# Changing a nanobody against a Sutterella NosL family protein

The target was a NosL family protein from Sutterella.

Target sequence: MNFTARLAGVAAALCLSFGTVAADNGTQPITDQDQCHSCDMWITKYPGPKAEIVTKSGHVYKFCSTKCMTCTLLRRGESDKIAGIWVNDMVGNDWEHPDATFIDAKTAWYVQGSSRKATMGKSLASFSTEEAAVAFRKEFGGTLYRWNDLTKEILGCKVPKKPTVPME

Starting nanobody (VHH), numbered sequentially rather than by an antibody scheme: QVQLQESGGGLVQAGGSLRLSCAASGTIEDFIVVGWYRQAPGKERELVAGINDDDNTNYADSVKSRFTISRDNAKNTVYLQMNSLKPEDTAVYYCAAREFLSPVYKYWGQGTQVTVSS

All structures and binding effects here were computed, not measured, and may be mistaken.

## Design 1: p.Leu101Val

In the presence of p.Leu101Val, predicted binding appeared greatly diminished relative to the starting nanobody, which remained the working design. Leu101, in the binder's CDR3 loop, had packed against target Ile53, Tyr61 and Ile82 while its backbone hydrogen-bonded to target His37 and Tyr61. The variant could not be placed reliably on the target. Valine is also hydrophobic, but it is shorter and branches nearer the backbone, so it may have failed to reach across this patch.

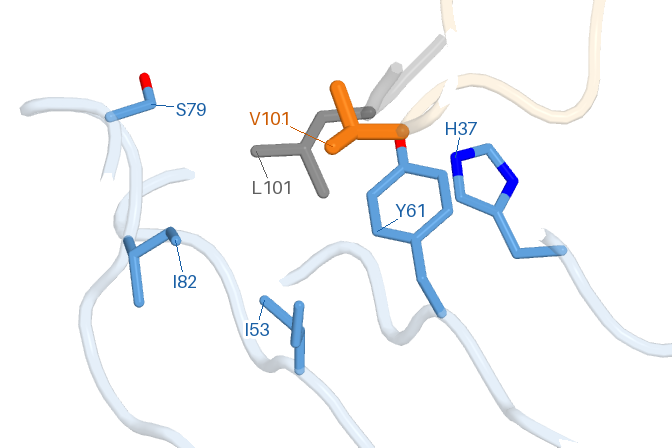
The p.Leu101Val change, overlaid on the working design near target Ile53, Tyr61 and Ile82, with the old side chain gray, the new one orange and target residues blue. Each close-up shows one of several predicted models, with close polar atoms joined by dashes; a bond that most other predictions lack is treated as absent in the text.

## Design 2: p.Asp55Asn and p.Leu101Arg

With p.Asp55Asn and p.Leu101Arg in place, predicted binding fell far below that of the working design, and no dependable complex emerged. Binder Asp55, in CDR2, had only grazed target Lys161, whereas Leu101 had lain against nonpolar side chains. Putting a charge among them was the likelier problem, although the two changes were not separated.

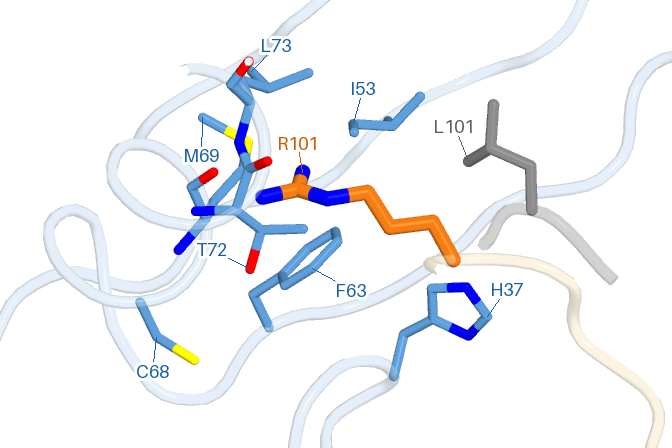
The p.Leu101Arg change, overlaid on the working design near target His37, Ile53 and Phe63.

## Design 3: p.Pro103Ala

When the binder took on p.Pro103Ala, its modelled engagement with the target was severely impaired. Pro103 in CDR3 had rested against target Tyr61, and the alanine variant had no clear binding position. Proline both offers a nonpolar ring and restricts the backbone, so its loss may also have loosened the loop carrying Leu101.

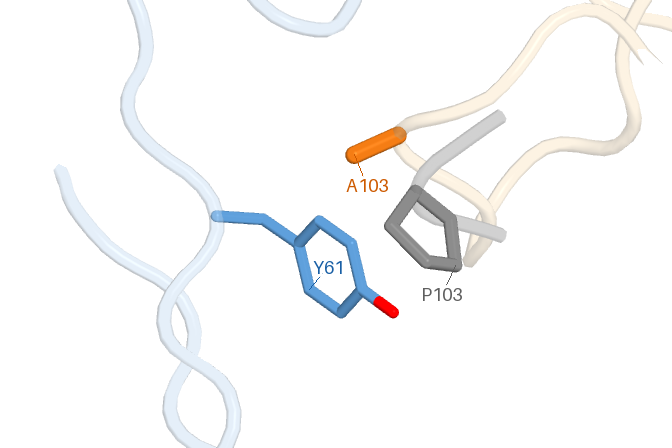
The p.Pro103Ala change beside target Tyr61.

## Design 4: p.Phe31Leu and p.Leu101Asp

Between the working design and the variant with p.Phe31Leu and p.Leu101Asp, the better predicted binder was the working design, by far. Phe31 in CDR1 had hydrogen-bonded to target Arg76 through its backbone, which leucine could in principle also do. Aspartate at 101, however, brought a strongly hydrated charge to a position facing target Ile53 and Ile82. That seemed the more plausible cause, though the complex was too uncertain to show new contacts.

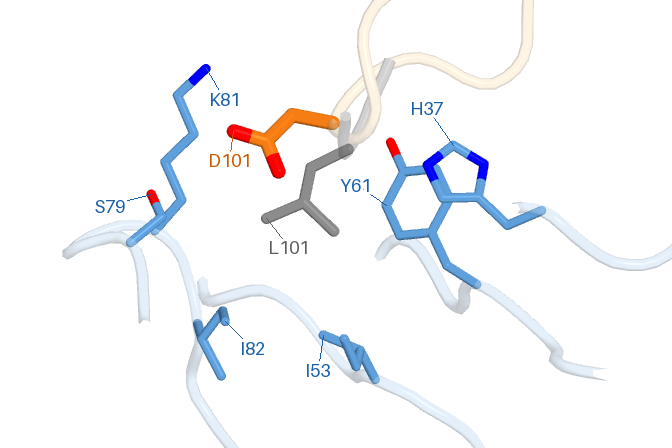
The p.Leu101Asp change, overlaid on the working design near target Ile53, Tyr61 and Ile82.

## Design 5: p.Arg98Lys

What p.Arg98Lys did, basically, was boost predicted binding. Arg98 in CDR3 had packed against target His37, hydrogen-bonded to its backbone and formed a salt bridge with target Asp40. Lysine kept the positive charge and the same interactions, so the contacts did not explain the gain. This variant became the working design.

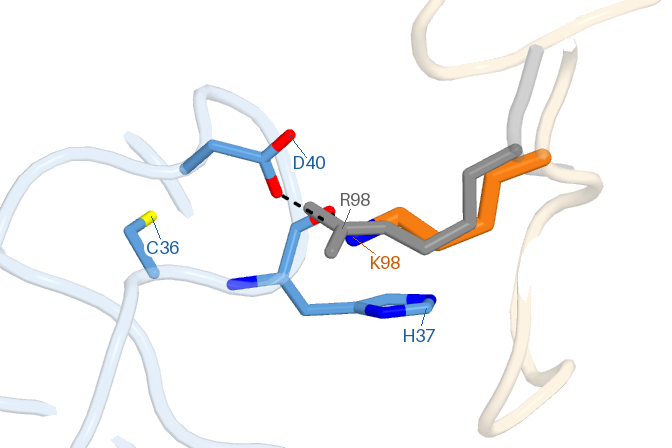
The p.Arg98Lys change beside target Cys36, His37 and Asp40.

## Design 6: p.Glu29Asp and p.Phe100Gln

Relative to the working design, p.Glu29Asp with p.Phe100Gln was predicted to strongly disfavor complex formation. Glu29 in CDR1 had used its backbone to bond to target Arg76, while Phe100 in CDR3 had nestled among target His37, Ile53, Thr72 and Arg76. No trustworthy arrangement was found for the variant. Polar glutamine probably replaced the broad ring poorly, but the shorter side chain at 29 could have contributed.

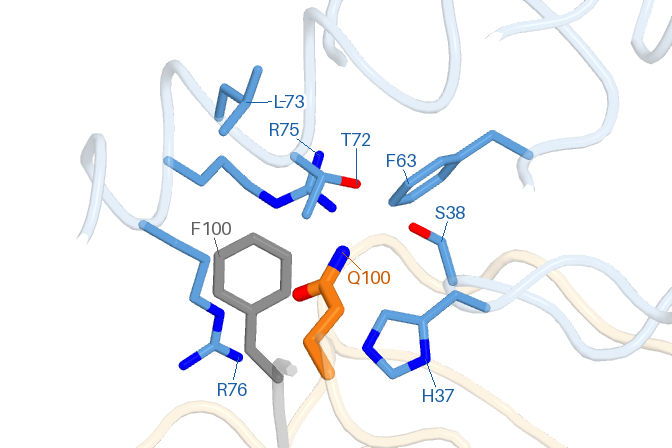
The p.Phe100Gln change, overlaid on the working design near target His37, Thr72 and Arg76.

## Design 7: p.Asp53Ser and p.Asp54Thr

In the presence of p.Asp53Ser and p.Asp54Thr, computed binding appeared much diminished. In the binder's CDR2, Asp53 had formed salt bridges with target Arg75 and Arg76, and Asp54 had paired with Arg75 while packing against it and target Lys158.

Ser53 only brushed the arginines and target Pro160, and Thr54 kept just the packing on Lys158. The binder shifted, and its Pro103 lost its packing against target Tyr61. Neutral hydroxyl groups apparently could not replace the acidic pair at this positively charged surface.

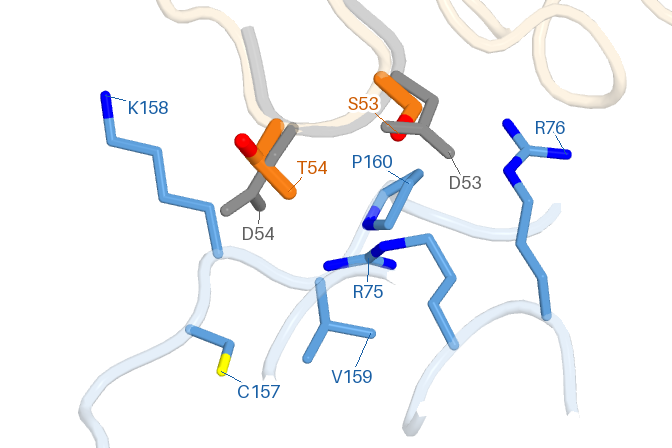
The p.Asp53Ser and p.Asp54Thr changes beside target Arg75, Arg76 and Lys158.

## Design 8: p.Leu101Phe and p.Tyr105Phe

With p.Leu101Phe and p.Tyr105Phe in place, predicted binding fell steeply, and the binder's position became uncertain. Tyr105 in CDR3 had hydrogen-bonded to target Asp40, and phenylalanine lacks its hydroxyl. The larger ring at 101 may also have crowded target Ile53, Tyr61 and Ile82. Either change, or both, could have been responsible.

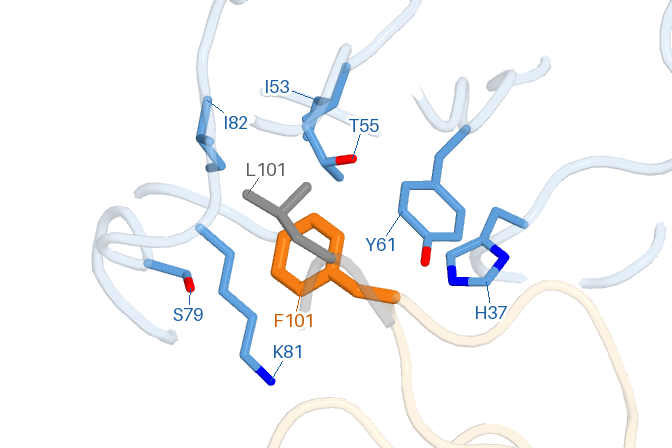
The p.Leu101Phe change beside target Ile53, Tyr61 and Ile82.

## Design 9: p.Asp54Lys and p.Tyr105His

When the binder took on p.Asp54Lys and p.Tyr105His, its expected engagement was badly impaired, with no convincing bound structure. Lysine reversed the charge that had paired with target Arg75, plausibly turning attraction into repulsion. Histidine at 105 may have been too short to reach target Asp40. Their separate effects remained unknown.

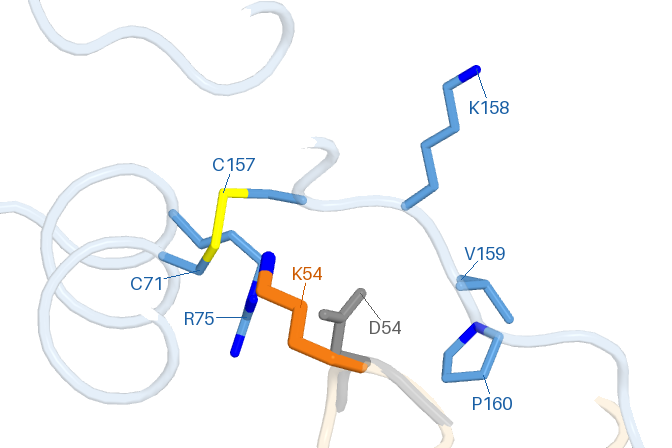
The p.Asp54Lys change, overlaid on the working design near target Arg75 and Lys158.

## Design 10: p.Phe100His

Of the working design and the p.Phe100His variant, the working design was much the better predicted binder. Where Phe100 had packed against target His37, Ile53, Thr72 and Arg76, histidine retained only Arg76. The binder moved, and its Leu101 came away from target Ile53. This single change suggested that an aromatic ring was not enough, and that phenylalanine's size and nonpolar character mattered.

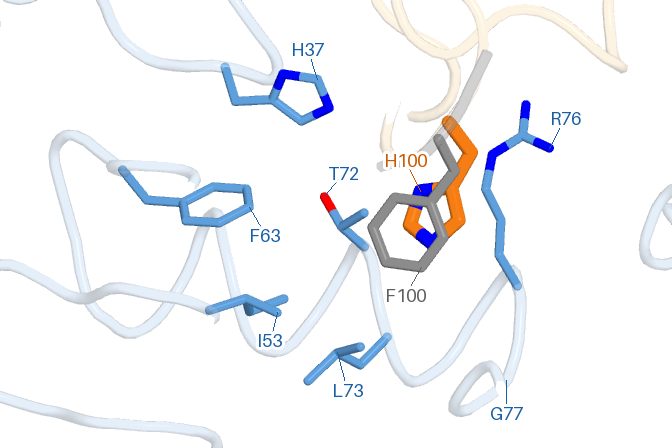
The p.Phe100His change beside target His37, Ile53, Thr72 and Arg76.

## Design 11: p.Ile32Val

What p.Ile32Val did was leave predicted binding about as it was. Like isoleucine, valine at this CDR1 position packed against target Ser38, so the missing methyl group seemed dispensable. Binder Asp55 gained packing with target Lys158, and Phe100 with target Leu73, without evident benefit. The working design kept Ile32.

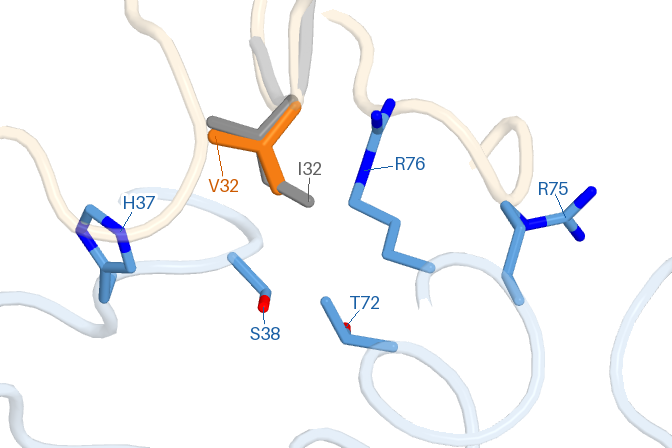
The p.Ile32Val change beside target His37 and Ser38.

## Design 12: p.Ile32Lys

Relative to the working design, p.Ile32Lys was predicted to heavily disfavor complex formation. Isoleucine had lain against target Ser38, but the lysine variant could not be positioned with confidence. Its long, charged side chain may have been costly to enclose, particularly near the positive charges of target Arg75 and Arg76.

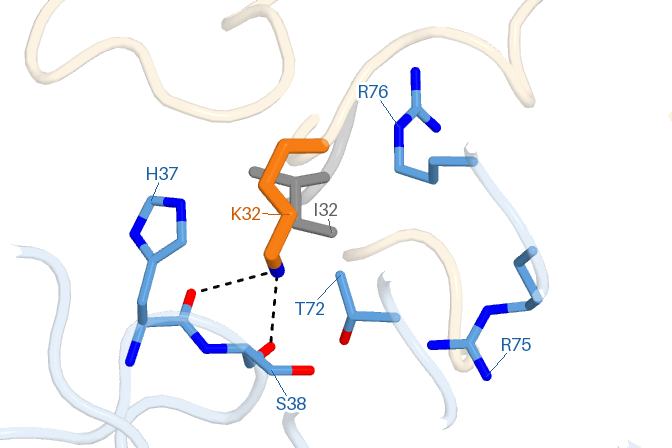
The p.Ile32Lys change beside target Ser38, Arg75 and Arg76.

## Design 13: p.Phe31Tyr and p.Ile32Met

In the presence of p.Phe31Tyr and p.Ile32Met, modelled binding appeared sharply diminished. Tyr31 kept the backbone hydrogen bond to target Arg76, and Met32 reached target His37 as well as Ser38. Yet the binder shifted, so that its Val33, Leu101 and Pro103 lost their packing against target Ser38, Ile53 and Tyr61, respectively. Those losses probably outweighed the local gain, though neither change could be singled out.

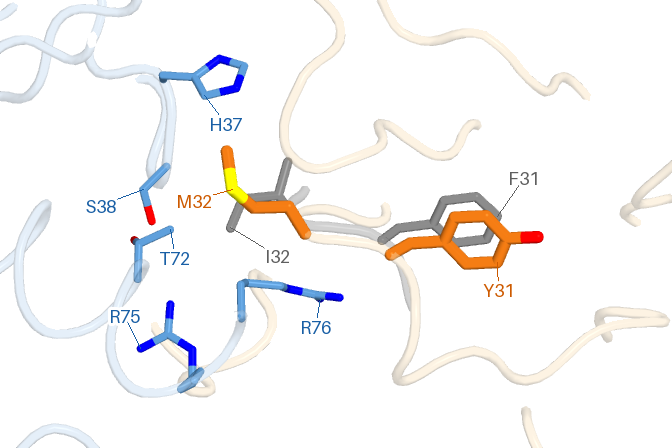
The p.Phe31Tyr and p.Ile32Met changes beside target His37, Ser38 and Arg76.

## Design 14: p.Asp55Met

With p.Asp55Met in place, predicted binding stayed roughly level. In the working design, Asp55 had only skimmed target Pro160, whereas methionine packed against it. Binder Asn52 gained a hydrogen bond to target Ser38, but binder Lys64 came close to the like-charged target Lys45. These effects may have cancelled, and the change was not carried forward.

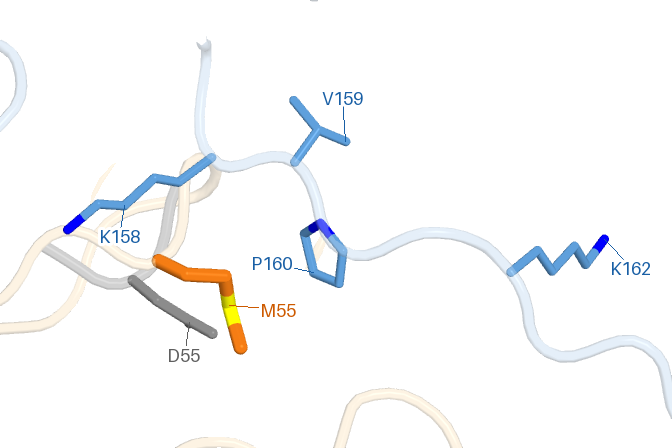
The p.Asp55Met change beside target Lys158 and Pro160.

## Design 15: p.Asn58Ser and p.Phe100Glu

When the binder took on p.Asn58Ser and p.Phe100Glu, its predicted engagement was greatly impaired, leaving no reliable complex to inspect. Asn58 in CDR2 had hydrogen-bonded to the backbone of target Asp40 and packed against target Met41, which serine might not reach. Glutamate put a charge where even histidine had fared poorly, making position 100 the stronger suspect.

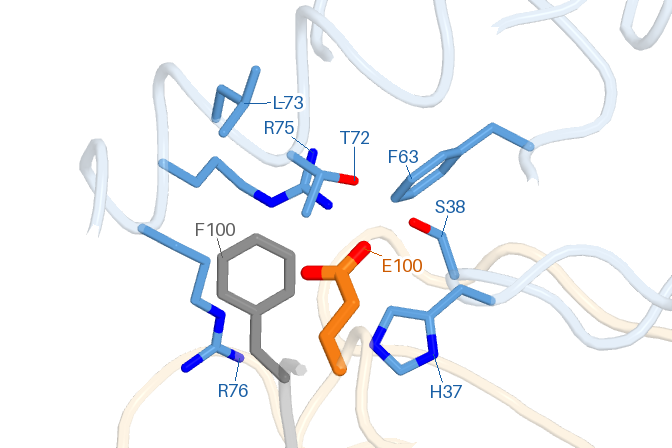
The p.Phe100Glu change, overlaid on the working design near target His37, Thr72 and Arg76.

## Design 16: p.Ile32Leu and p.Asn56Ile

Between the working design and the variant with p.Ile32Leu and p.Asn56Ile, the better predicted binder was the variant. Leu32 kept the packing against target Ser38 and added His37. In CDR2, Ile56 lay against target Met120 as asparagine had, perhaps suiting that nonpolar partner better. Binder Asp55 also gained a salt bridge to target Lys158.

Neither change could take sole credit, and Met32 had also reached target His37 in a design that fared poorly. Both changes joined p.Arg98Lys in the working design.

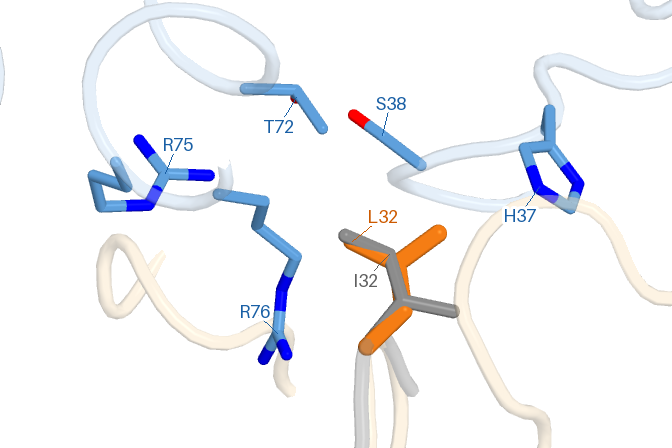
The p.Ile32Leu change beside target His37 and Ser38.

## Design 17: p.Val33Phe and p.Lys106Arg

What p.Val33Phe and p.Lys106Arg did together was boost predicted binding. Val33 in CDR1 had packed against target Ser38, whereas the larger phenylalanine lay against target Cys39 and Asp40. Binder Asn58 gained a hydrogen bond to the backbone of target Cys39 and lost its packing with target Met41. Position 106 in CDR3 made no persistent target contact before or after, so Phe33 was the likelier contributor, though it was not tried alone. Both changes were kept.

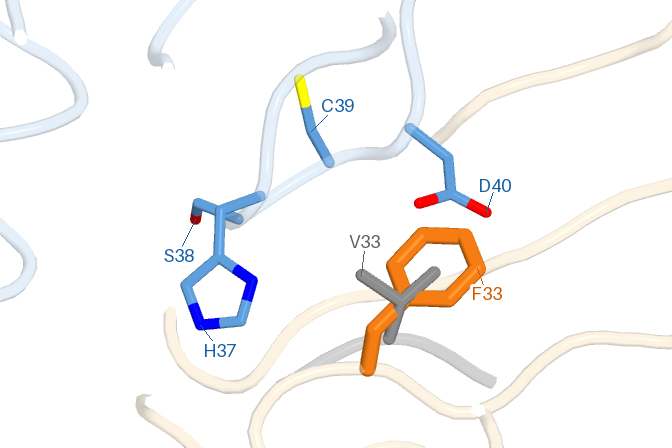
The p.Val33Phe change beside target Ser38, Cys39 and Asp40.

## The final design

The best design carried p.Ile32Leu, p.Val33Phe, p.Asn56Ile, p.Arg98Lys and p.Lys106Arg, and was predicted to bind far better than the starting nanobody, with a confidently modelled interface.

Final sequence: QVQLQESGGGLVQAGGSLRLSCAASGTIEDFLFVGWYRQAPGKERELVAGINDDDITNYADSVKSRFTISRDNAKNTVYLQMNSLKPEDTAVYYCAAKEFLSPVYRYWGQGTQVTVSS

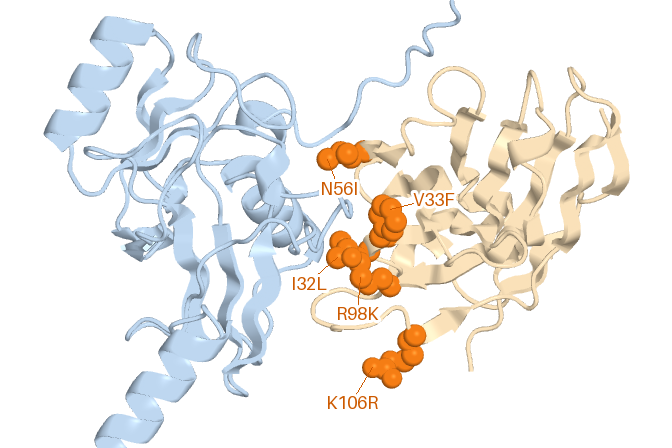
The final complex, with the target pale blue, the binder pale orange and side chains that differ from the start as orange spheres.

## What this target wants from a binder

The predictions favored a closely fitted, nonpolar CDR3: Phe100 against target His37, Ile53, Thr72 and Arg76, Leu101 against target Ile53, Tyr61 and Ile82, and Pro103 against target His59 and Tyr61. Around it they favored complementary polar groups, with binder Asp53 and Asp54 facing the target's Arg75 and Arg76 patch, and Lys98 and Tyr105 meeting target Asp40. The backbone of binder residues 29 to 31 also bonded to target Arg76.

Apart from lysine at 98, the predicted gains came in paired changes that placed hydrophobic side chains against target loops: Leu32 and Phe33 along target His37 to Asp40, and Ile56 against target Met120. Valine at 32 and methionine at 55 were merely tolerated.

The predictions argued most directly against valine at 101, histidine at 100, alanine at 103 and lysine at 32. Paired changes also argued against charges at 100 or 101, removing the acids at 53 and 54, and replacing Tyr105. An added contact was no guarantee of better predicted binding, especially when the CDR3 packing was disturbed.